The target was a peptidase A2 domain-containing protein from Bacillota, possibly a single domain of the full protein. The site was an exposed loop together with the strands and helix beside it, and the binder was a nanobody of 116 residues. Every structure and effect described here was computed, and none was measured in an experiment.

Target sequence: MNLKLKYGLPFTTVVLTHKGKSLSFDNFLIDTGSASTIIAAEIAVELGLGPEPLDVIRKIRGVGGTEYVYEKHISKIQLGTKKLTQFKIQIGDMDYGFEIDGILGMDYLMKSKVVIDLENMILV

Starting nanobody: EVQLVESGGGLVQPGRSLTLSCAASGFDVSNYVVGWYRQAPGKQRELVAAIFRRITNYADSVKGRFTISRDNAKNSIYLQMNSLRPEDTALYYCAANLGDEPSLYWGQGTQVTVSS

Predicted structure:
Amino acid sequence: MNLKLKYGLPFTTVVLTHKGKSLSFDNFLIDTGSASTIIAAEIAVELGLGPEPLDVIRKIRGVGGTEYVYEKHISKIQLGTKKLTQFKIQIGDMDYGFEIDGILGMDYLMKSKVVIDLENMILV
Amino acid sequence: EVQLVESGGGLVQPGRSLTLSCAASGFDVSNYVVGWYRQAPGKQRELVAAIFRRITNYADSVKGRFTISRDNAKNSIYLQMNSLRPEDTALYYCAANLGDEPSLYWGQGTQVTVSS
């Protein structure tokens, strides 16, 4: 699985599946500094994961201040051959000043047992 | 105190339009998922539309006909209902989840009746 360096940061392709609809997204940031996996709201709505008042809201405190996200369980999230089902994701605005589809955080990276090889720019 | 107050319901003919309003107090609507549910007689309460920041979500049965919007200065959300059908007849509720409570906050509802 290849990493692409964009803006000095490692990006990869993720396949998201919810209730039978699968879409591939090329702008997922690998972020070991995030505890949670976060999906851009625009792509979440496309997958049928739009906001509902029953959704749990979380307040996330980052370097740029406080952010609010809603939580969903996605049917499947897949990085190459590594897939997790019924995985809890957070959904919110991705205002990073560049195009981003989402962030693969430590929750996904640990559960999927991925190895990040920055010398060869690959995930194993 | 958290309050949600709906208004704008009424009796209208099929094909006409209505705008529902929900005035919120006790929290900032811009930071939460806020939306509209409806309950027809003998039916379960169902999501109609929701808004979170700039992102909207619609039930399939209302897509293209209904539009949810938010006015942060008035701390209110709105539901513009166009091309109304008899099947849209229901009690419409504004609702929000504030994150620290297990239950939704609900208004008392506003009745929309679509009939000839």

Residues are numbered sequentially along each chain, not by an antibody scheme. In the starting model, the target's loop residue P53 was surrounded by the binder's V33, Y37, L47, A50 and L104. Nearby, binder F52 lay against target P51 and the strand residues Y68, V69 and Y70, while binder I55 reached the helix at target A41. Binder N57 and N97 added hydrogen bonds to the target's backbone at P51 and D55, respectively. Each variant was made from the incumbent, meaning the best design so far, and compared with it.

## Variant 1: G35→M

The CDR1 mutation G35→M was predicted to diminish binding. Glycine, which has no side chain, had only grazed target P53. Methionine packed against that proline, but binder V33 lost its contacts with target E52 and P53, and binder L47 lost E52. The added bulk probably pushed the loop out of its seat, so that a new contact came at the expense of established ones.

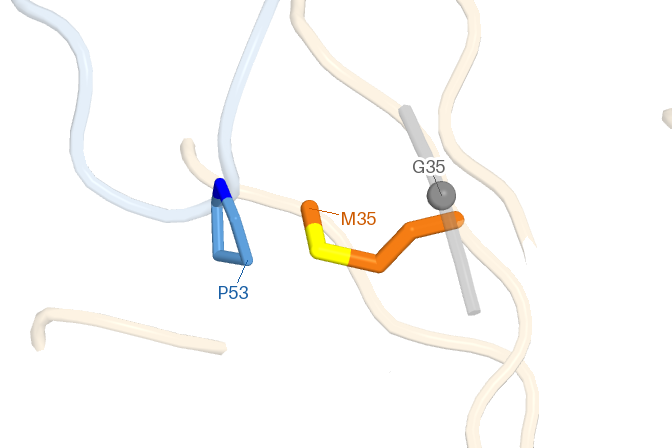
G35→M beside target P53, with the old residue in gray, the new one in orange and the target in blue. Only one of the repeated predictions is pictured each time, with dashes for its possible hydrogen bonds; only those that persist from model to model count as bonds in the text.

## Variant 2: V33→R

With V33→R, also in CDR1, computed binding went down sharply. Valine had nestled against target P51, E52, P53 and I57, and the arginine variant could not be placed reliably on the target. A nearby glutamate can make a positive charge look attractive, but this patch was largely nonpolar and probably had little room for a long, charged side chain.

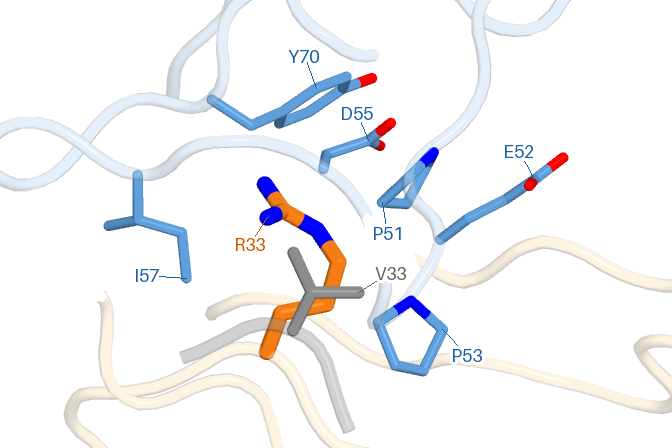
V33→R among target P51, E52, P53, D55, I57 and Y70.

## Variant 3: V33→K

V33→K was predicted to impair binding severely. No dependable binding geometry emerged, leaving no new contacts to compare with those of valine. Lysine is slimmer than arginine, but burying its charge against the target's prolines would likewise mean giving up favorable interactions with water, a plausible cost in both variants.

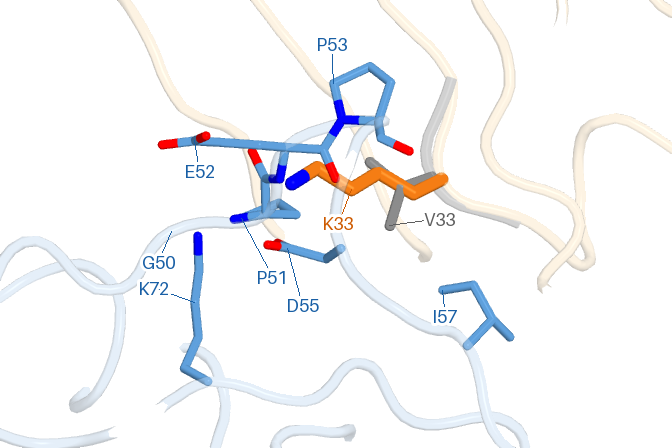
V33→K, laid onto the earlier design's pose, near target P51, E52, P53, D55 and I57.

## Variant 4: G35→I and I55→R

Combining G35→I in CDR1 with I55→R in CDR2 sent computed binding far down. Binder I55 had rested on target A41, E42 and P51, and G35 had sat close to P53, but the variant's placement was too uncertain to interpret. A branched side chain at 35 may have crowded the loop, or arginine may have spoiled the nonpolar packing at 55. Their effects could not be separated.

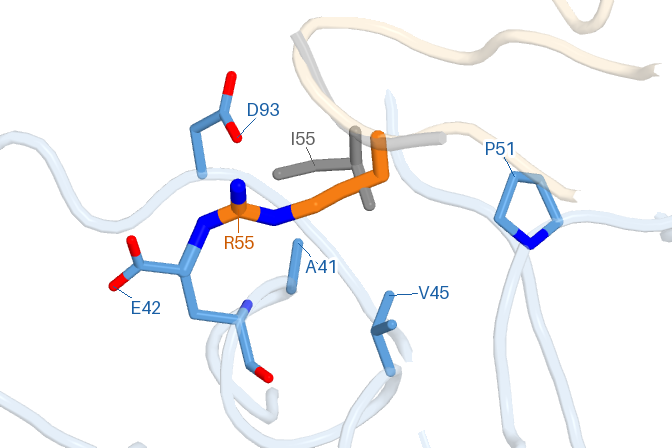
I55→R with target A41, E42, V45, P51 and D93.

## Variant 5: N57→D

In CDR2, N57→D was predicted to improve binding. Asparagine had packed against target G50 and P51 and formed a hydrogen bond to the P51 backbone. Aspartate, similar in shape but negatively charged and lacking the amide donor, kept only the G50 contact, and binder A50 also slipped off target P53. These losses did not explain the gain. The variant became the incumbent, carrying D57 forward.

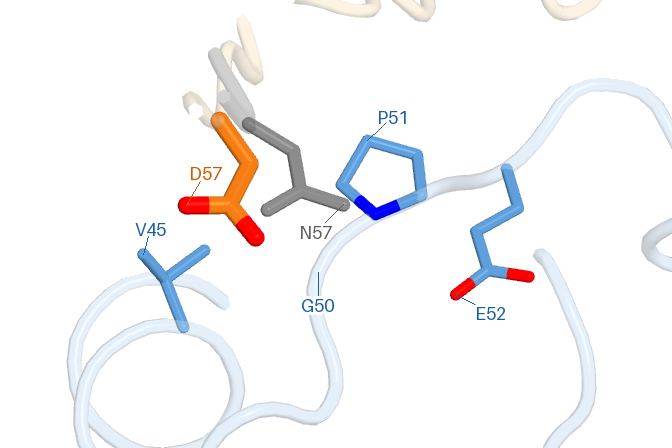
N57→D next to target V45, G50, P51 and E52.

## Variant 6: V33→W and A96→W

Computed binding went down when V33→W in CDR1 was paired with A96→W in CDR3. Tryptophan at 33 still met target P51, E52 and P53, and position 96 had no lasting contact with the target before or after. Elsewhere, binder L47 lost target E52 and binder D57 lost target G50. Making room for one or both large rings may have shifted the surrounding interface.

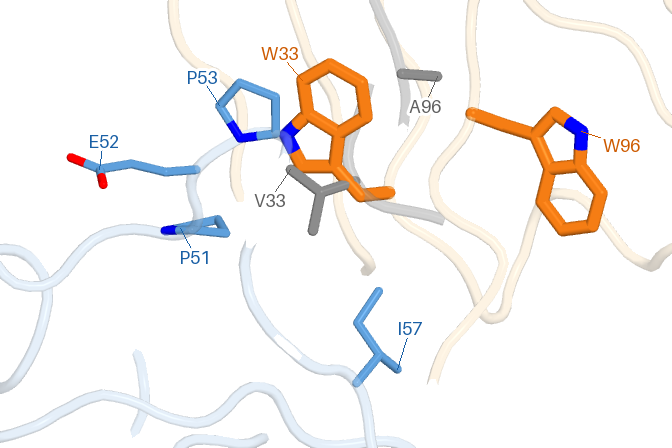
V33→W and A96→W with target P51, E52, P53 and I57.

## Variant 7: N31→I

N31→I in CDR1 left computed binding about the same. In the incumbent, asparagine had no persistent target contact, whereas isoleucine leaned on target Y68. A nonpolar side chain is a reasonable partner for a tyrosine ring, but this contact apparently added little, and the mutation was not kept.

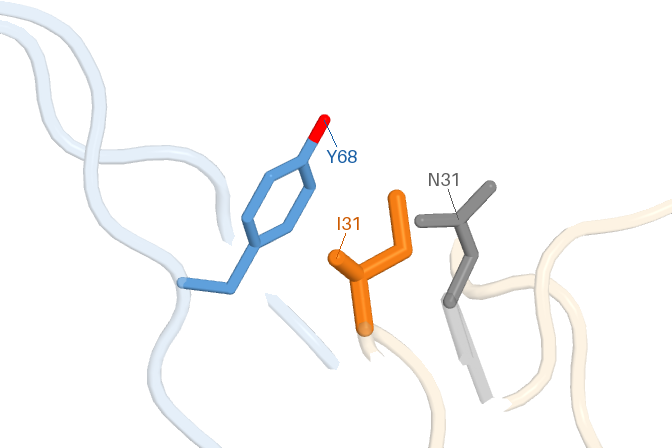
N31→I beside target Y68.

## Variant 8: V33→A

Shortening the side chain with V33→A was predicted to diminish binding. Valine had packed against target P51, E52 and P53, while alanine only brushed those residues and I57. Being nonpolar was evidently not enough here. The two extra methyl groups of valine probably filled space that alanine left open.

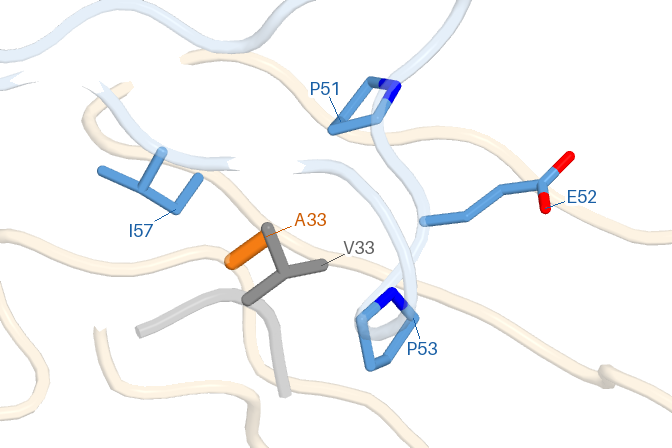
V33→A facing target P51, E52, P53 and I57.

## Variant 9: S103→E

The CDR3 mutation S103→E made no appreciable difference to predicted binding. Serine had been in marginal contact with target L54, and glutamate found no steady partner. The position seemed to lie at the rim of the interface, where a charge could stay in water at little cost or benefit. The incumbent kept S103.

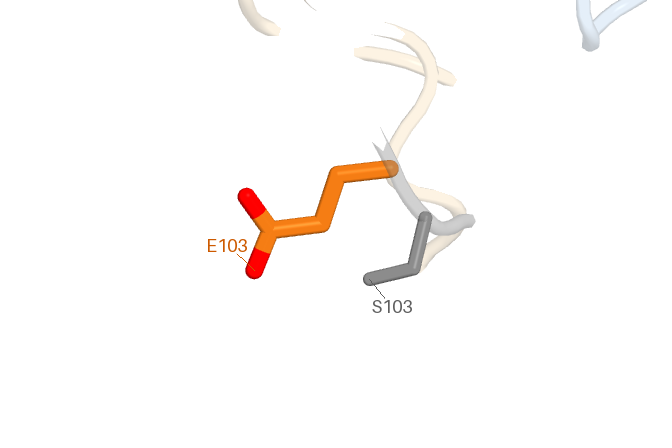
S103→E, with the old binder laid onto the new pose and no target residue close enough to be drawn.

## Variant 10: F52→W and A95→S

Together, F52→W in CDR2 and A95→S in CDR3 were predicted to impair binding greatly. Phenylalanine had spanned target P51, I57, Y68, V69 and Y70. Tryptophan gained A41 but lost I57 and Y68, and binder I55 picked up target E42, suggesting a shift toward the helix. Serine pressed on target P53, which alanine had only skimmed, possibly placing a hydroxyl in nonpolar surroundings. Either change could have contributed.

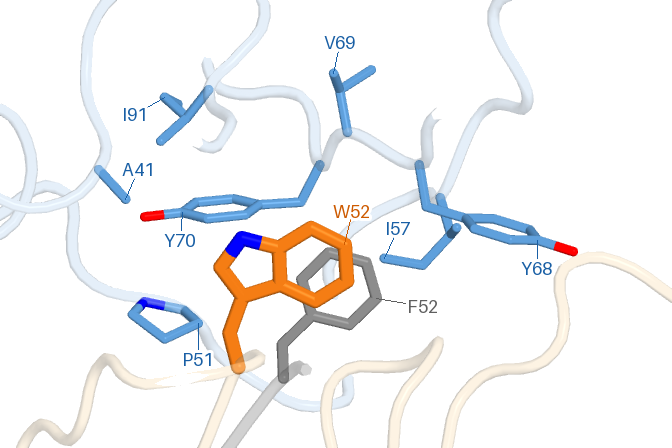
F52→W among target A41, P51, I57, Y68, V69, Y70 and I91.

## Variant 11: V33→Y

After V33→Y, computed binding went down steeply. The fit of valine against target P51, E52 and P53 gave way to a complex that could not be modelled with confidence. A rigid ring with a polar tip probably suited this spot poorly. Size alone was an incomplete explanation, since the larger tryptophan had kept those contacts in variant 6, albeit alongside another mutation.

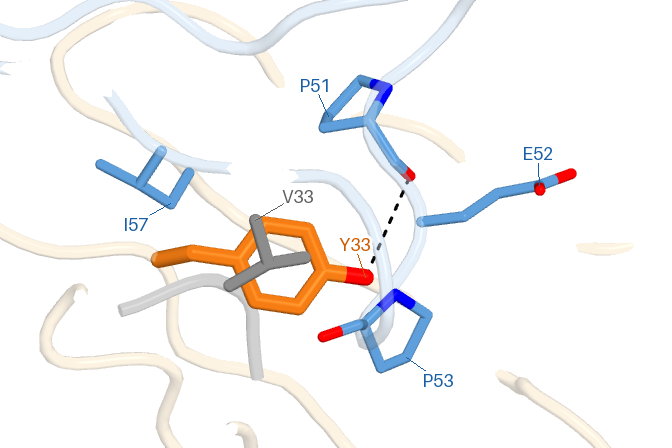
V33→Y with target P51, E52, P53 and I57.

## Variant 12: G35→A and L104→P

The pairing of G35→A in CDR1 and L104→P in CDR3 was predicted to diminish binding drastically. Leucine had covered target P53 and L54, with glycine lying just within reach of P53, and the variant had no trustworthy pose. Proline has less reach than leucine and constrains the backbone, so it may have distorted CDR3. Even a methyl group at 35 might also have crowded the target, and neither mutation was tried alone.

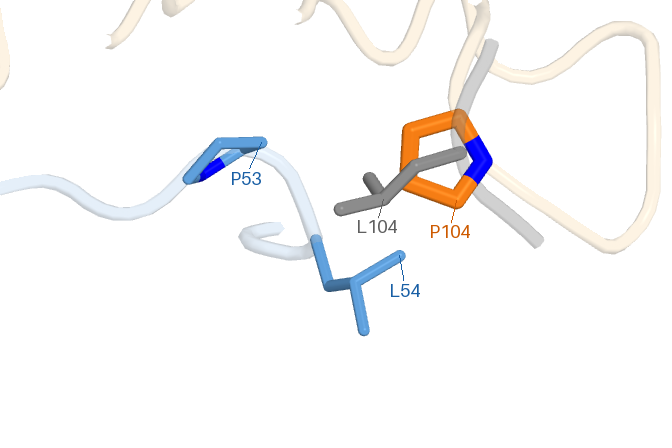
L104→P beside target P53 and L54.

## Variant 13: D57→T

Computed binding went down with D57→T. Aspartate had rested against target G50, whereas threonine packed against P51 and made a hydrogen bond to its backbone. The starting asparagine had also bonded to that backbone, and it too had fared worse than aspartate. This hydrogen bond was therefore a poor guide to the outcome, perhaps because it merely replaced bonds to water.

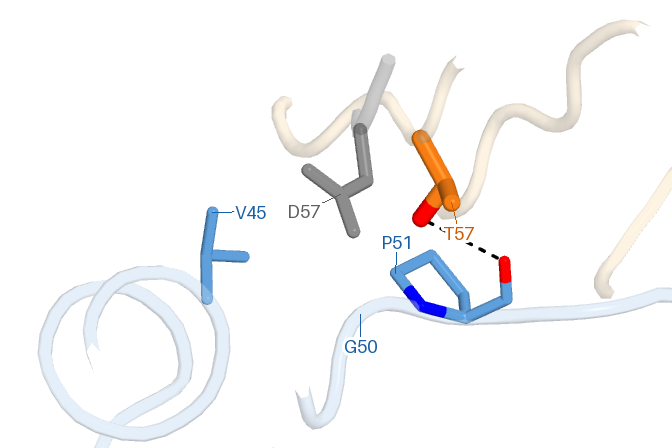
D57→T near target V45, G50 and P51.

## Variant 14: G35→F and L104→Y

Two aromatic substitutions, G35→F and L104→Y, were predicted to impair binding severely. Both original residues had bordered target P53, with leucine also contacting L54, but no reliable arrangement was found for the variant. The rings may have occupied space that the loop needed. Every variant with a side chain at 35 had fared worse, although only methionine had been tested by itself.

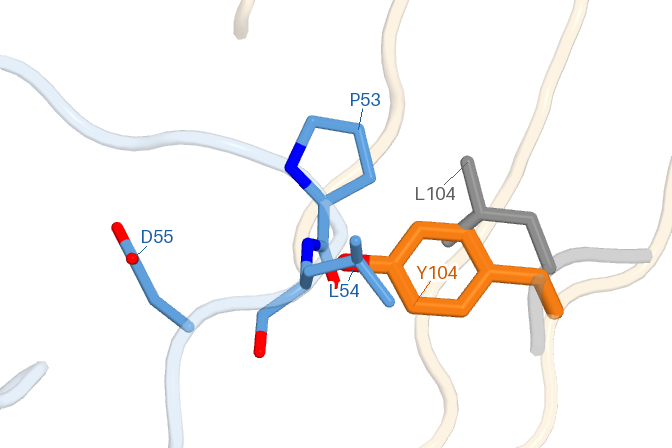
L104→Y, laid onto the earlier design's pose, with target P53, L54 and D55.

## Variant 15: D57→G

Removing the side chain with D57→G was predicted to diminish binding. The contact with target G50 disappeared, and glycine made only a glancing approach to P51. Binder A50 regained target P53, which did not make up the difference. Lost packing or a more flexible backbone could have been responsible.

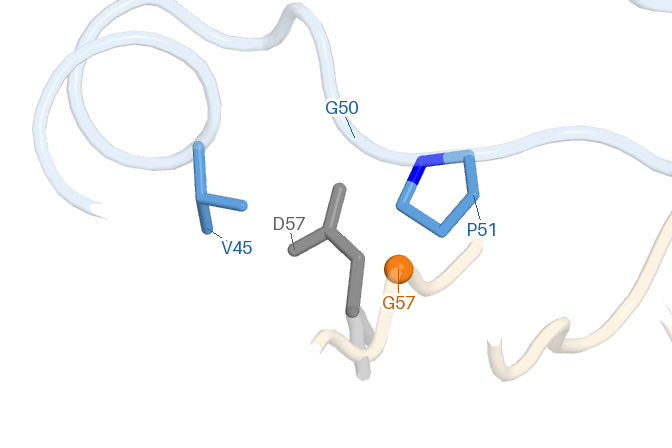
D57→G alongside target V45, G50 and P51.

## Variant 16: F52→W

On its own, F52→W brought computed binding down. Tryptophan retained target P51, Y68, V69 and Y70 and added A41 and G92, while binder I55 gained target E42. As in variant 10, however, the ring lost target I57. Phenylalanine probably fitted this hollow better, despite the wider reach of tryptophan. The drop was milder than in variant 10, implying that A95→S had added to the harm there.

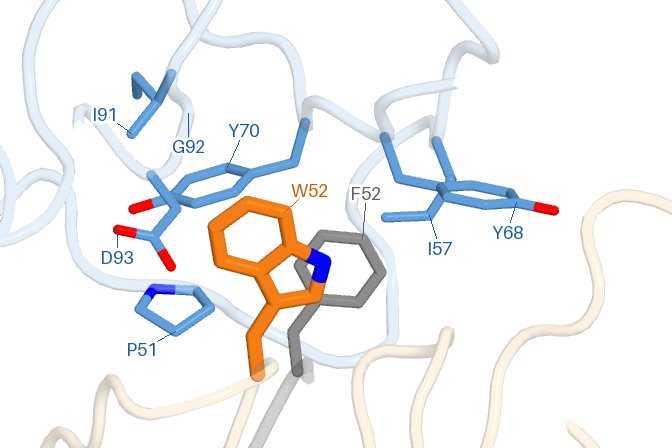
F52→W with target P51, I57, Y68, Y70, I91, G92 and D93.

## Variant 17: G99→T

G99→T in CDR3 was predicted to boost binding. Glycine had made no stable contact, and threonine only brushed target V56. The larger changes lay elsewhere: binder N97 gained a backbone-to-backbone hydrogen bond with target P53 and a hydrogen bond to the backbone of L54, and binder A50 again packed against P53. Threonine allows fewer backbone conformations than glycine, so it may have held CDR3 in a shape that matched the target's loop. This variant, carrying D57 and T99, became the incumbent.

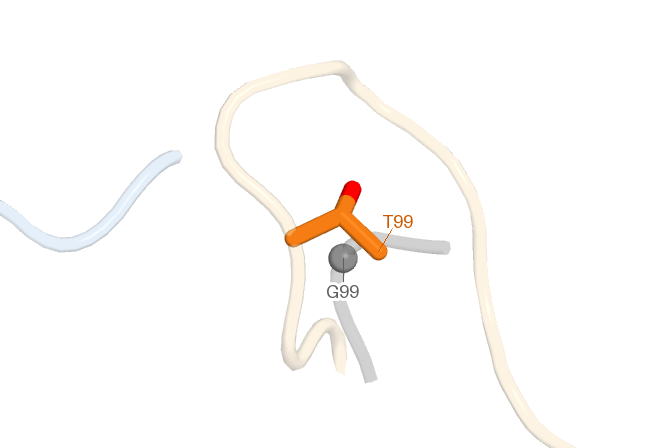
G99→T, with no target residue close enough to be drawn.

## Variant 18: N31→I and D57→N

With N31→I in CDR1 and the reversion D57→N in CDR2, computed binding went up, and the variant became the incumbent. Binder N31 had by now been resting on target Y68, and isoleucine kept that contact with a nonpolar surface. D57 had only loosely approached target V45, G50 and P51, whereas asparagine restored packing against G50 and P51 and the hydrogen bond to the P51 backbone.

Neither mutation could be credited alone. Earlier, N31→I had been neutral and aspartate had outperformed asparagine, so their effects probably depended on each other or on the presence of T99.

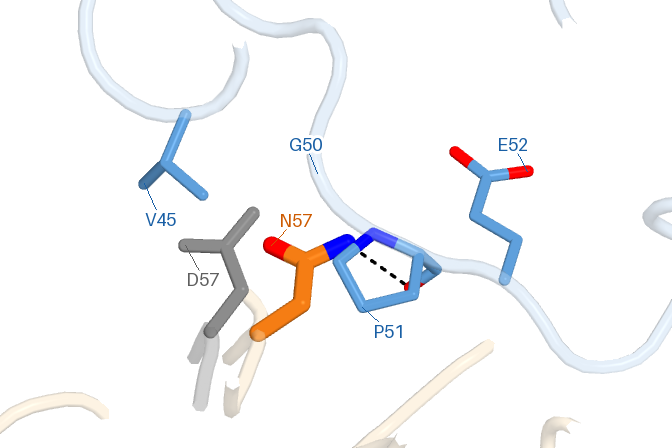
D57→N next to target V45, G50, P51 and E52.

## The resulting design

Variant 18 was the best design overall, with predicted binding far better than that of the starting nanobody. Because position 57 had returned to asparagine, it differed from the start only by N31→I and G99→T.

Final nanobody: EVQLVESGGGLVQPGRSLTLSCAASGFDVSIYVVGWYRQAPGKQRELVAAIFRRITNYADSVKGRFTISRDNAKNSIYLQMNSLRPEDTALYYCAANLTDEPSLYWGQGTQVTVSS

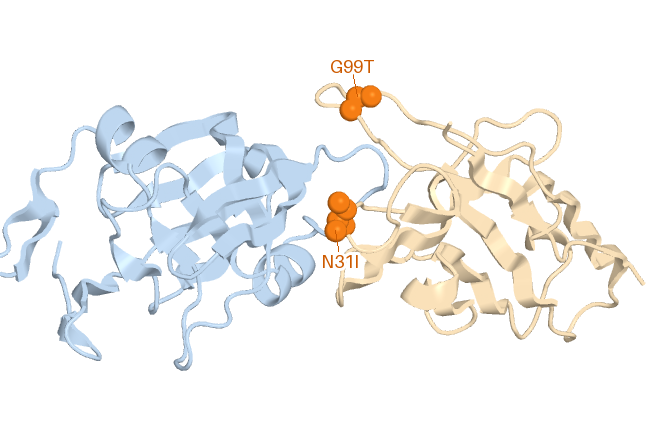
The whole final complex, with the target in pale blue, the binder in pale orange and the side chains changed by N31→I and G99→T as orange spheres.

The final interface was modelled with confidence. Binder V33, Y37, L47, A50 and L104 enclosed target P53, while binder N97, P102 and L104 lay against target L54. Binder F52 bridged the loop and the strands, with I31 on target Y68, Y32 on target I57, and I55 on target A41 and P51. Binder R53 formed salt bridges with target E67 and D93, and binder R54 also paired with D93, although neither arginine was tested by mutation.

For this target, the predictions favored a closely fitted, mostly nonpolar cradle around P51 and P53. On the binder, that meant a compact valine at 33, no side chain at 35 and phenylalanine in preference to tryptophan at 52. An aliphatic leucine also appeared to suit 104, though it was changed only together with 35. Around this core, they favored threonine at 99, with N97 hydrogen bonded to the loop's backbone, and in that setting a nonpolar isoleucine at 31 paired with a hydrogen-bonding asparagine at 57. They disfavored positive charge, aromatic rings or a shorter side chain at 33, threonine or glycine at 57, and added bulk around target P53, even when it brought a new contact.